The site on this STAS/SEC14 domain-containing protein from Desulfovibrionaceae poses a mixed chemical problem. Its helices present greasy leucines, valine and methionine among arginines, glutamates and histidines, so a binder has to cover hydrophobic surface without stranding the polar groups beside it.

The target sequence: MSFDLLFEIRDGYVVGVVTGVIDTPEELLRKIRTMVHKGLDSHLTRFLMDERGLELRLDPHDIIQVADLLEEHNIQSMGGRSACLCNPRLMEQYRACETVYHNRSLSYRVFEREEEAVAWLMR

The starting binder, a nanobody: QVQLQESGGGLVQAGDSLRLSCAASGRTSIIFAIGWFRQAPGKEREFVAGIIRRSGSTHYADFVKGRFTISRDNVKNTVYLQMNSLKPEDTAVYYCAAAFLLLGNDWEEDMDYWGQGTQVTVSS

Residues are numbered sequentially along each chain, not by an antibody scheme. All structures and binding changes here were computed, with each mutant judged on its predicted interface, and none was measured.

## Mutant 1: Leu101 to Trp

Binder Leu101, in CDR3, lay against target Arg33, Leu69 and His73. With Trp in its place, predicted binding weakened sharply, and the starting design remained the running best. No reliable bound arrangement emerged, perhaps because the indole was too bulky for the space that leucine filled.

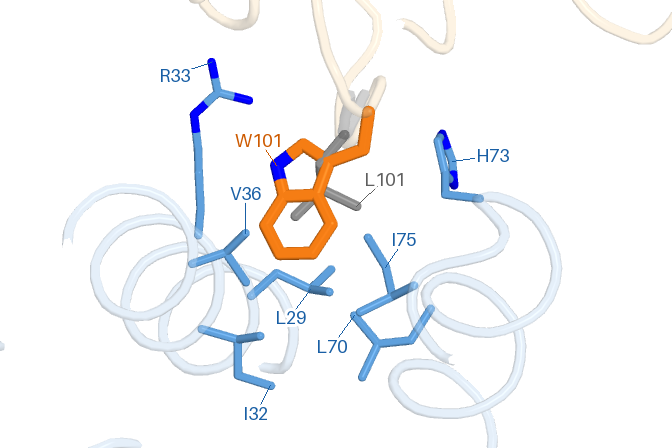
Binder Leu101 to Trp near target Arg33, Leu70 and His73, with the old side chain gray, the new one orange and target residues blue. Throughout, dashed lines are the polar contacts of just the one model drawn; a bond that most other predictions lack is treated as absent in the text.

## Mutant 2: Glu109 to Asp

Binder Glu109, in CDR3, only grazed target Arg33. Predicted affinity after the change to Asp was essentially unchanged, and the mutation was not kept. Asp grazed the same arginine, while binder Phe100 lost contact with target Met78. Shortening so loosely engaged an acid apparently mattered little.

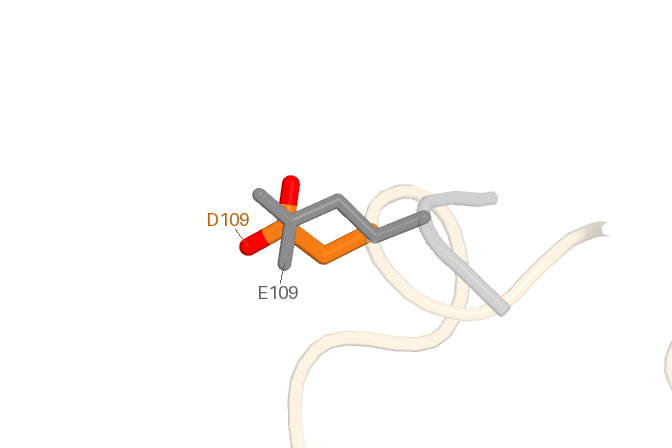
Binder Glu109 to Asp, with no target residue near enough to draw.

## Mutant 3: Phe32 to Tyr, Phe100 to Val

Binder Phe32, in CDR1, rested on target Glu72 and His73, while Phe100, in CDR3, spread across target Arg33, Val36, His37, Leu40 and Met78. The pair was a probable improvement in the model and became the running best.

Tyr32 kept the ring's contacts and added a hydrogen bond to target Glu72. Val100 only brushed the target, but binder Leu101 reached target Ile75 and binder Asp110 formed a salt bridge with target Arg33. The new hydroxyl, the freed space or both could have helped.

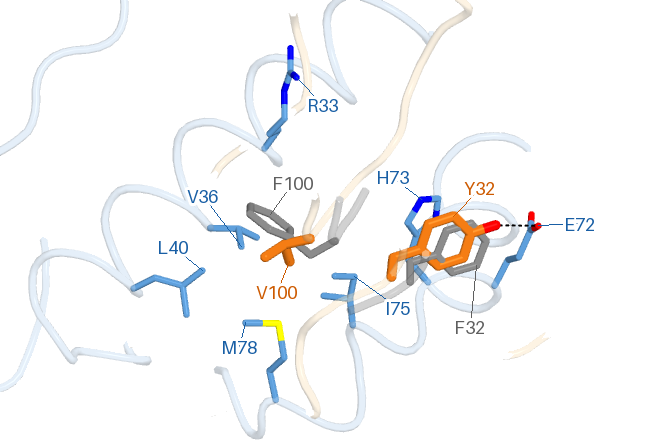
Binder Phe32 to Tyr and Phe100 to Val, with target Arg33, Val36, Leu40, Glu72, His73 and Met78.

## Mutant 4: Asn105 to Glu

Binder Asn105, in CDR3, had no lasting contact with the target. The prediction for Glu suggested better binding, and it was carried forward. Glu105 made no lasting contact either at this stage, so any explanation is tentative, but an extra negative charge may have suited the site's arginines.

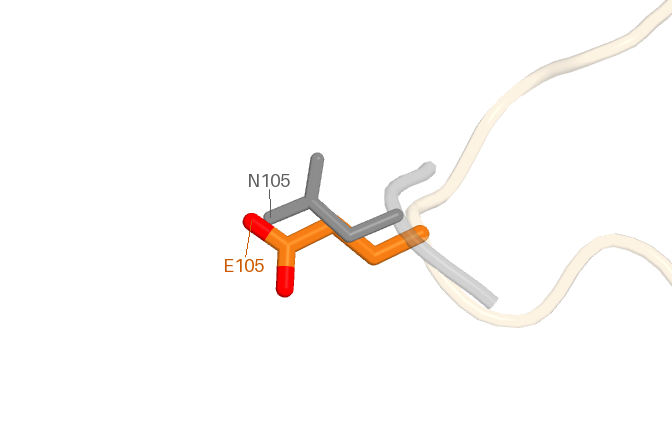
Binder Asn105 to Glu, with no target residue near enough to draw.

## Mutant 5: Ile52 to Leu, Glu108 to Gln

Neither binder Ile52, in CDR2, nor Glu108, in CDR3, touched the target consistently. The double mutant was predicted to bind more tightly than the running best and replaced it. Both new residues also stayed clear of the target, so the contacts neither explained the gain nor assigned it to one mutation.

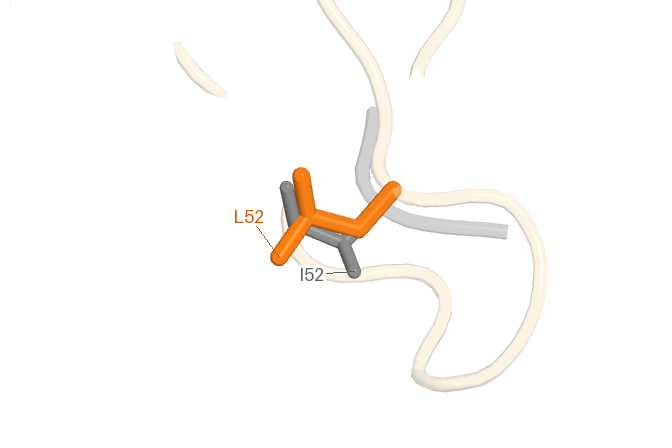
Binder Ile52 to Leu, with no target residue near enough to draw.

## Mutant 6: Ile30 to Val

Binder Ile30, in CDR1, lightly touched target Leu40 and Met78. With Val there, modelled binding weakened greatly, and Ile stayed. Val30 still packed against target Met78, and the contacts did not account for so large a cost from one missing carbon.

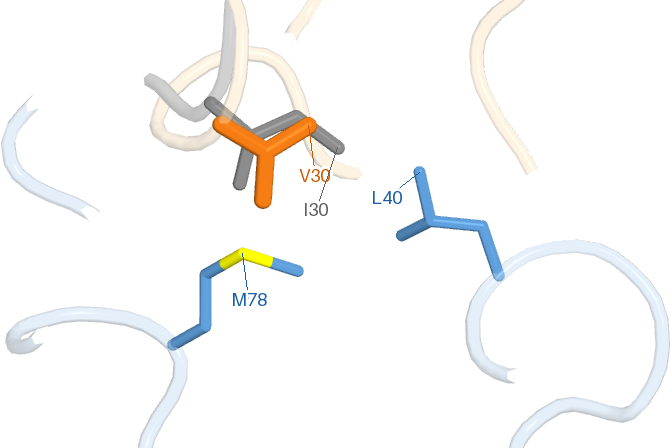
Binder Ile30 to Val beside target Leu40 and Met78.

## Mutant 7: Val100 to Phe

Binder Val100 by now sat against target Leu40 and Met78. Expected affinity after restoring Phe was much reduced, so Val stayed.

The ring again reached target Arg33, Val36 and His37. However, binder Asp110 lost its packing and salt bridge with Arg33, and binder Leu101 lost target Leu70. The larger side chain probably gained its own contacts at its neighbors' expense.

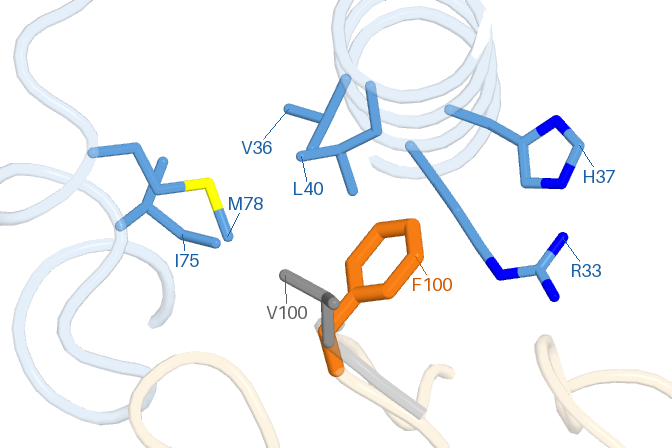
Binder Val100 to Phe among target Arg33, Val36, His37, Leu40 and Met78.

## Mutant 8: Tyr32 to Phe, Val100 to Phe

Binder Tyr32 hydrogen-bonded to target Glu72 and leaned on His73, while binder Val100 touched target Leu40 and Met78. In the model, reverting both was a probable impairment, and a large one, so neither mutation was kept.

Phe32 retained only target His73. Phe100 again met target Arg33, and binder Asp110 again lost its salt bridge there. Since Phe100 alone had been costly, this mutant could not establish what the hydroxyl was worth.

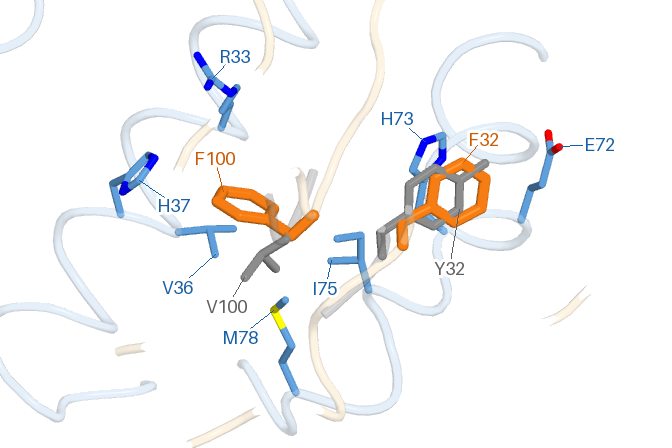
Binder Tyr32 to Phe and Val100 to Phe, with target Arg33, Val36, His37, Glu72, His73 and Met78.

## Mutant 9: Leu101 to Tyr, Leu103 to Pro

Binder Leu101 nestled among target Ile32, Arg33, Leu70 and His73, and Leu103, also in CDR3, covered target Leu29, Arg30 and Arg33. The calculation suggested far poorer binding, and the running best stood. The mutant could not be placed on the target with confidence. Crowding by tyrosine or a backbone constrained by proline could have been responsible.

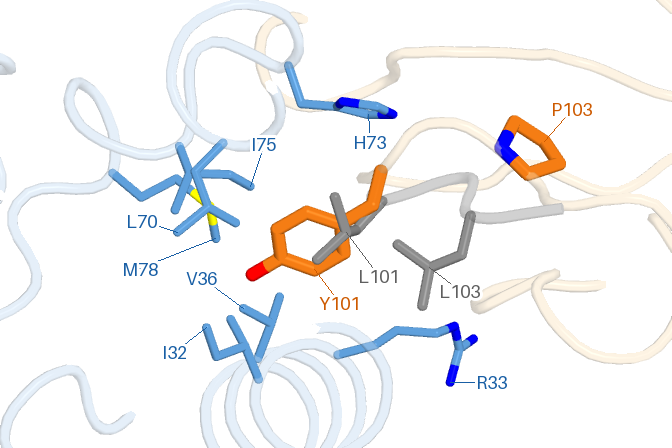
Binder Leu101 to Tyr and Leu103 to Pro, overlaid on the earlier design's pose, with target Ile32, Arg33, Leu70 and His73.

## Mutant 10: Leu103 to Pro

Here only binder Leu103 changed, the residue covering target Leu29, Arg30 and Arg33. The mutant was predicted to bind far more loosely than the running best and was dropped. Again no dependable complex emerged, so proline alone sufficed for such a loss. It probably lacked leucine's reach and may also have distorted the loop.

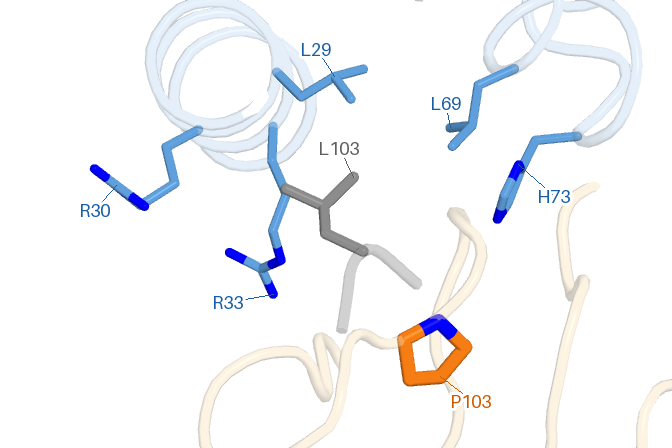
Binder Leu103 to Pro, overlaid on the earlier design's pose, with target Leu29, Arg30 and Arg33.

## Mutant 11: Leu52 to Ile, Ala99 to Gly

Binder Leu52 and Ala99, the latter in CDR3, made no regular contact with the target. With Ile and Gly, predicted binding held about steady, and the running best was retained. Neither replacement engaged the target, consistent with some tolerance away from the interface.

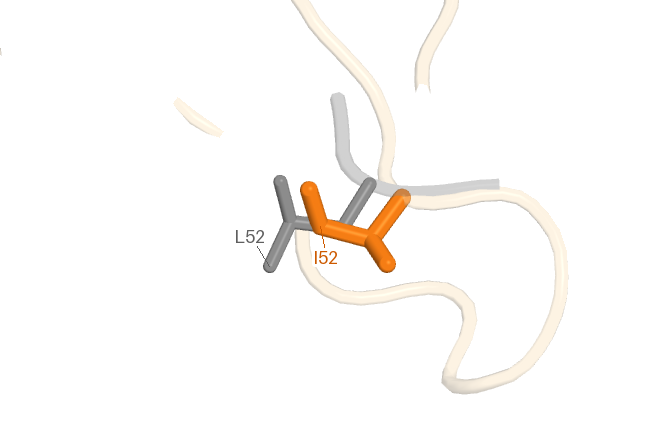
Binder Leu52 to Ile, with no target residue near enough to draw.

## Mutant 12: Leu101 to Tyr, Leu103 to Ser

Together, these binder leucines covered target Leu29, Arg30, Ile32, Arg33, Leu70 and His73. Computed affinity after the double mutation was greatly reduced, and both leucines stayed. No trustworthy binding mode was found. Serine spared the backbone proline's constraint but offered little hydrophobic surface, and tyrosine may have been too large. Their effects could not be separated.

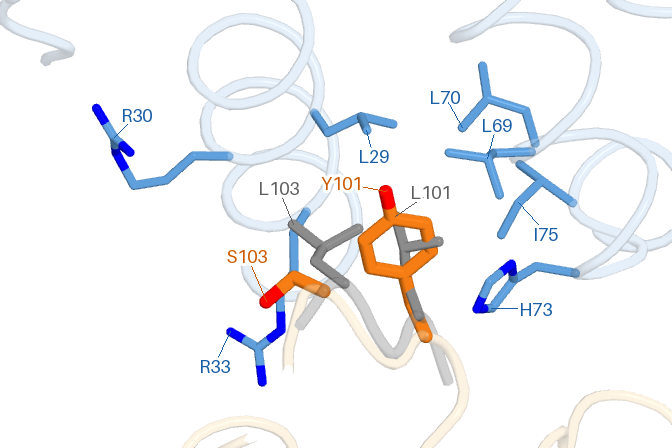
Binder Leu101 to Tyr and Leu103 to Ser, with target Leu29, Arg30, Arg33, Leu70 and His73.

## Mutant 13: Leu102 to Ile, Leu103 to Ile

Binder Leu102 made a backbone hydrogen bond to target His73, and binder Leu103 lay over target Leu29, Arg30 and Arg33. The isoleucine pair was a probable impairment by prediction and was not adopted.

Those contacts survived, and Ile103 added target Glu26. Elsewhere, binder Val100 lost target Leu40 and Met78, and binder Tyr113 lost Leu40, which binder Gln1 and Ile30 now touched. Branching nearer the backbone, at either position, may have shifted how CDR3 sat.

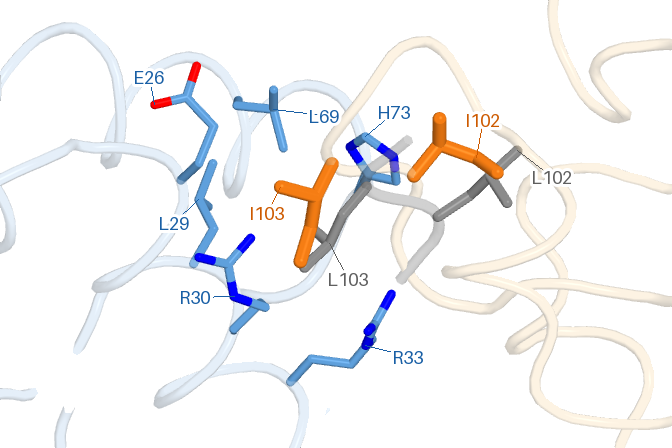
Binder Leu102 to Ile and Leu103 to Ile, with target Glu26, Leu29, Arg30, Arg33 and His73.

## Mutant 14: Tyr32 to Phe

This mutation removed only the hydroxyl of binder Tyr32, which bonded to target Glu72 while its ring lay on His73. The model suggested much poorer binding, and Tyr stayed. Phe32 kept the ring contact and lost the hydrogen bond, with no other contact changes, making that bond the likely source of tyrosine's advantage.

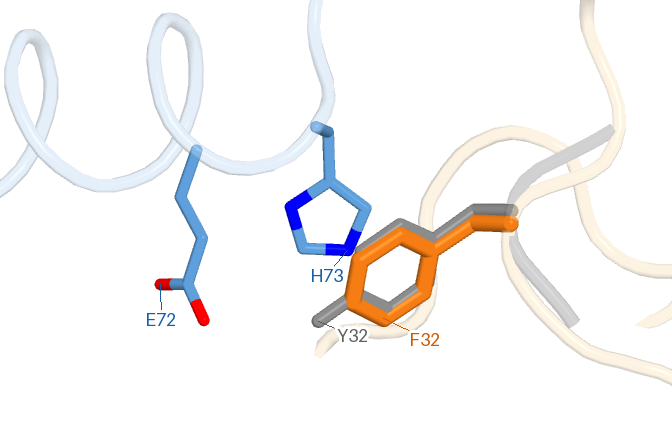
Binder Tyr32 to Phe beside target Glu72 and His73.

## Mutant 15: Tyr32 to Arg

Binder Tyr32, still paired with target Glu72 and His73, became Arg. This mutant was expected to bind far more loosely than the running best and was set aside.

Despite its charge, Arg32 formed no salt bridge with target Glu72. It hydrogen-bonded to target Ser77 and the backbone of His73 and Asn74, and reached Met78. Meanwhile binder Leu102 lost its backbone bond to target His73, and binder Val100 lost Met78. The new bonds apparently could not replace the original ones.

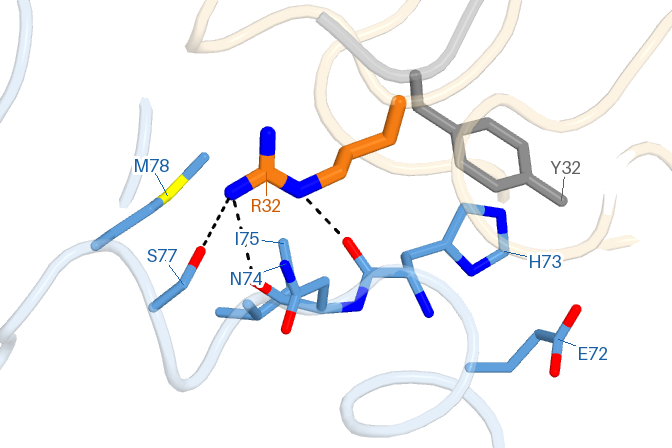
Binder Tyr32 to Arg, with target Glu72, His73, Asn74, Ser77 and Met78.

## Mutant 16: Tyr113 to Phe

Binder Tyr113, at the end of CDR3, rested on target Leu40. With Phe, predicted binding improved, and the mutant became the running best. The contact was unchanged and did not itself explain the gain. Plausibly, a hydroxyl with no partner on the target was a burden beside a leucine.

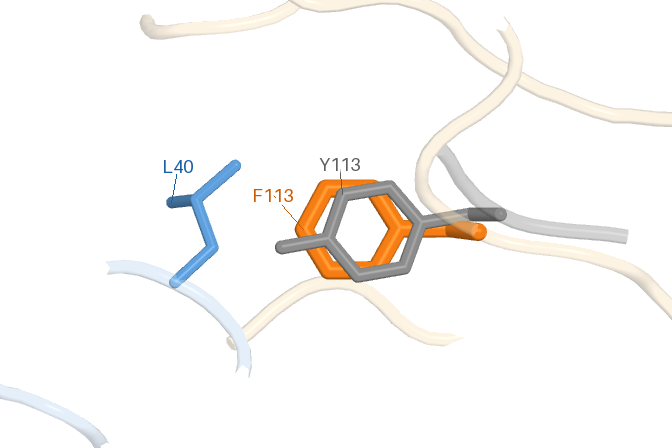
Binder Tyr113 to Phe beside target Leu40.

## Mutant 17: Tyr32 to His

Binder Tyr32 still bonded to target Glu72 and packed against His73. Predicted affinity after the change to His was reduced, and Tyr was retained. His32 both packed against and hydrogen-bonded to target His73, but missed Glu72. The shorter ring probably could not reach the acid, and its alternative bond may have compensated in part.

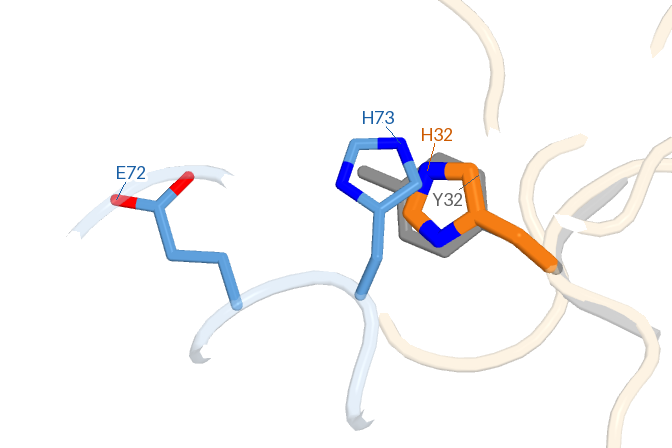
Binder Tyr32 to His beside target Glu72 and His73.

## Mutant 18: Asp112 to Pro

Binder Asp112, in CDR3, formed a salt bridge with target Arg33, hydrogen-bonded to His37 and touched Leu40. Pro was a probable improvement in the model and was carried forward.

Pro112 packed against target His37 and Leu40. Binder Glu109 picked up a salt bridge to target Arg33, and binder Tyr32 added packing on target Glu72. Binder Asp110 gave up a salt bridge to target Arg30, along with its backbone bond and packing with Arg33. Proline may have suited the hydrophobic patch and stiffened the loop while another acid served the arginine.

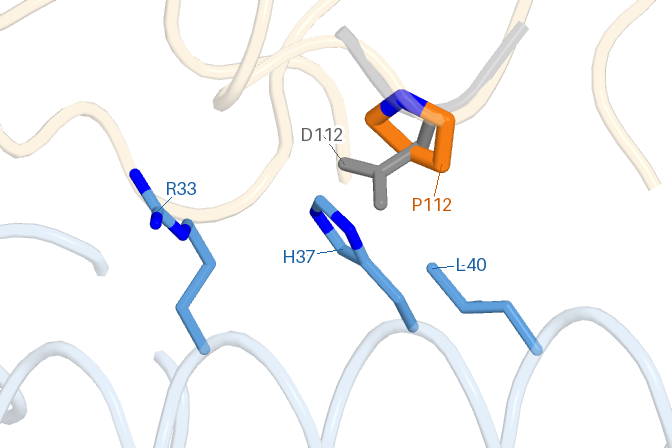
Binder Asp112 to Pro, with target Arg33, His37 and Leu40.

## The final design

Mutant 18 was the best overall, with a confidently modelled interface and far better predicted binding than the start. It carried Phe32 to Tyr, Ile52 to Leu, Phe100 to Val, Asn105 to Glu, Glu108 to Gln, Asp112 to Pro and Tyr113 to Phe.

Its sequence: QVQLQESGGGLVQAGDSLRLSCAASGRTSIIYAIGWFRQAPGKEREFVAGILRRSGSTHYADFVKGRFTISRDNVKNTVYLQMNSLKPEDTAVYYCAAAVLLLGEDWQEDMPFWGQGTQVTVSS

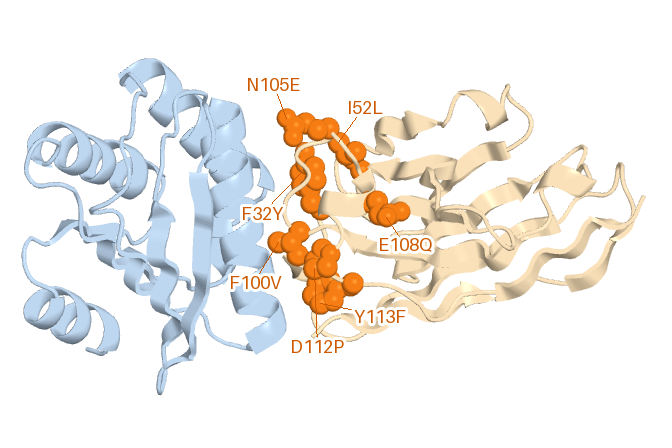
The final complex, with the target pale blue, the binder pale orange and side chains that differ from the start as orange spheres.

## What this target wants

The predictions favored leucines at binder positions 101 and 103, covering target Leu29, Ile32, Leu70 and the neighboring arginines, with the backbone of binder Leu102 bonded to target His73. They favored Tyr at binder position 32, the only residue tried there that hydrogen-bonded to target Glu72.

Around target Leu40, they favored nonpolar binder residues: a compact Val100, Pro112 and Phe113. Acids complemented the basic patch in the final model, where binder Glu105 paired with target Arg30, and binder Glu109 and Asp110 with target Arg33. Binder Gln1 added a hydrogen bond to target His43.

In the binder, the predictions argued against Phe at 100, Trp at 101, Pro at 103, Val at 30 and replacing Tyr32. Tyr101, Ser103 and the isoleucines at 102 and 103 fared poorly too, though only combinations were tried. A side chain that touched more of the target was often predicted to bind worse when its neighbors lost their hold.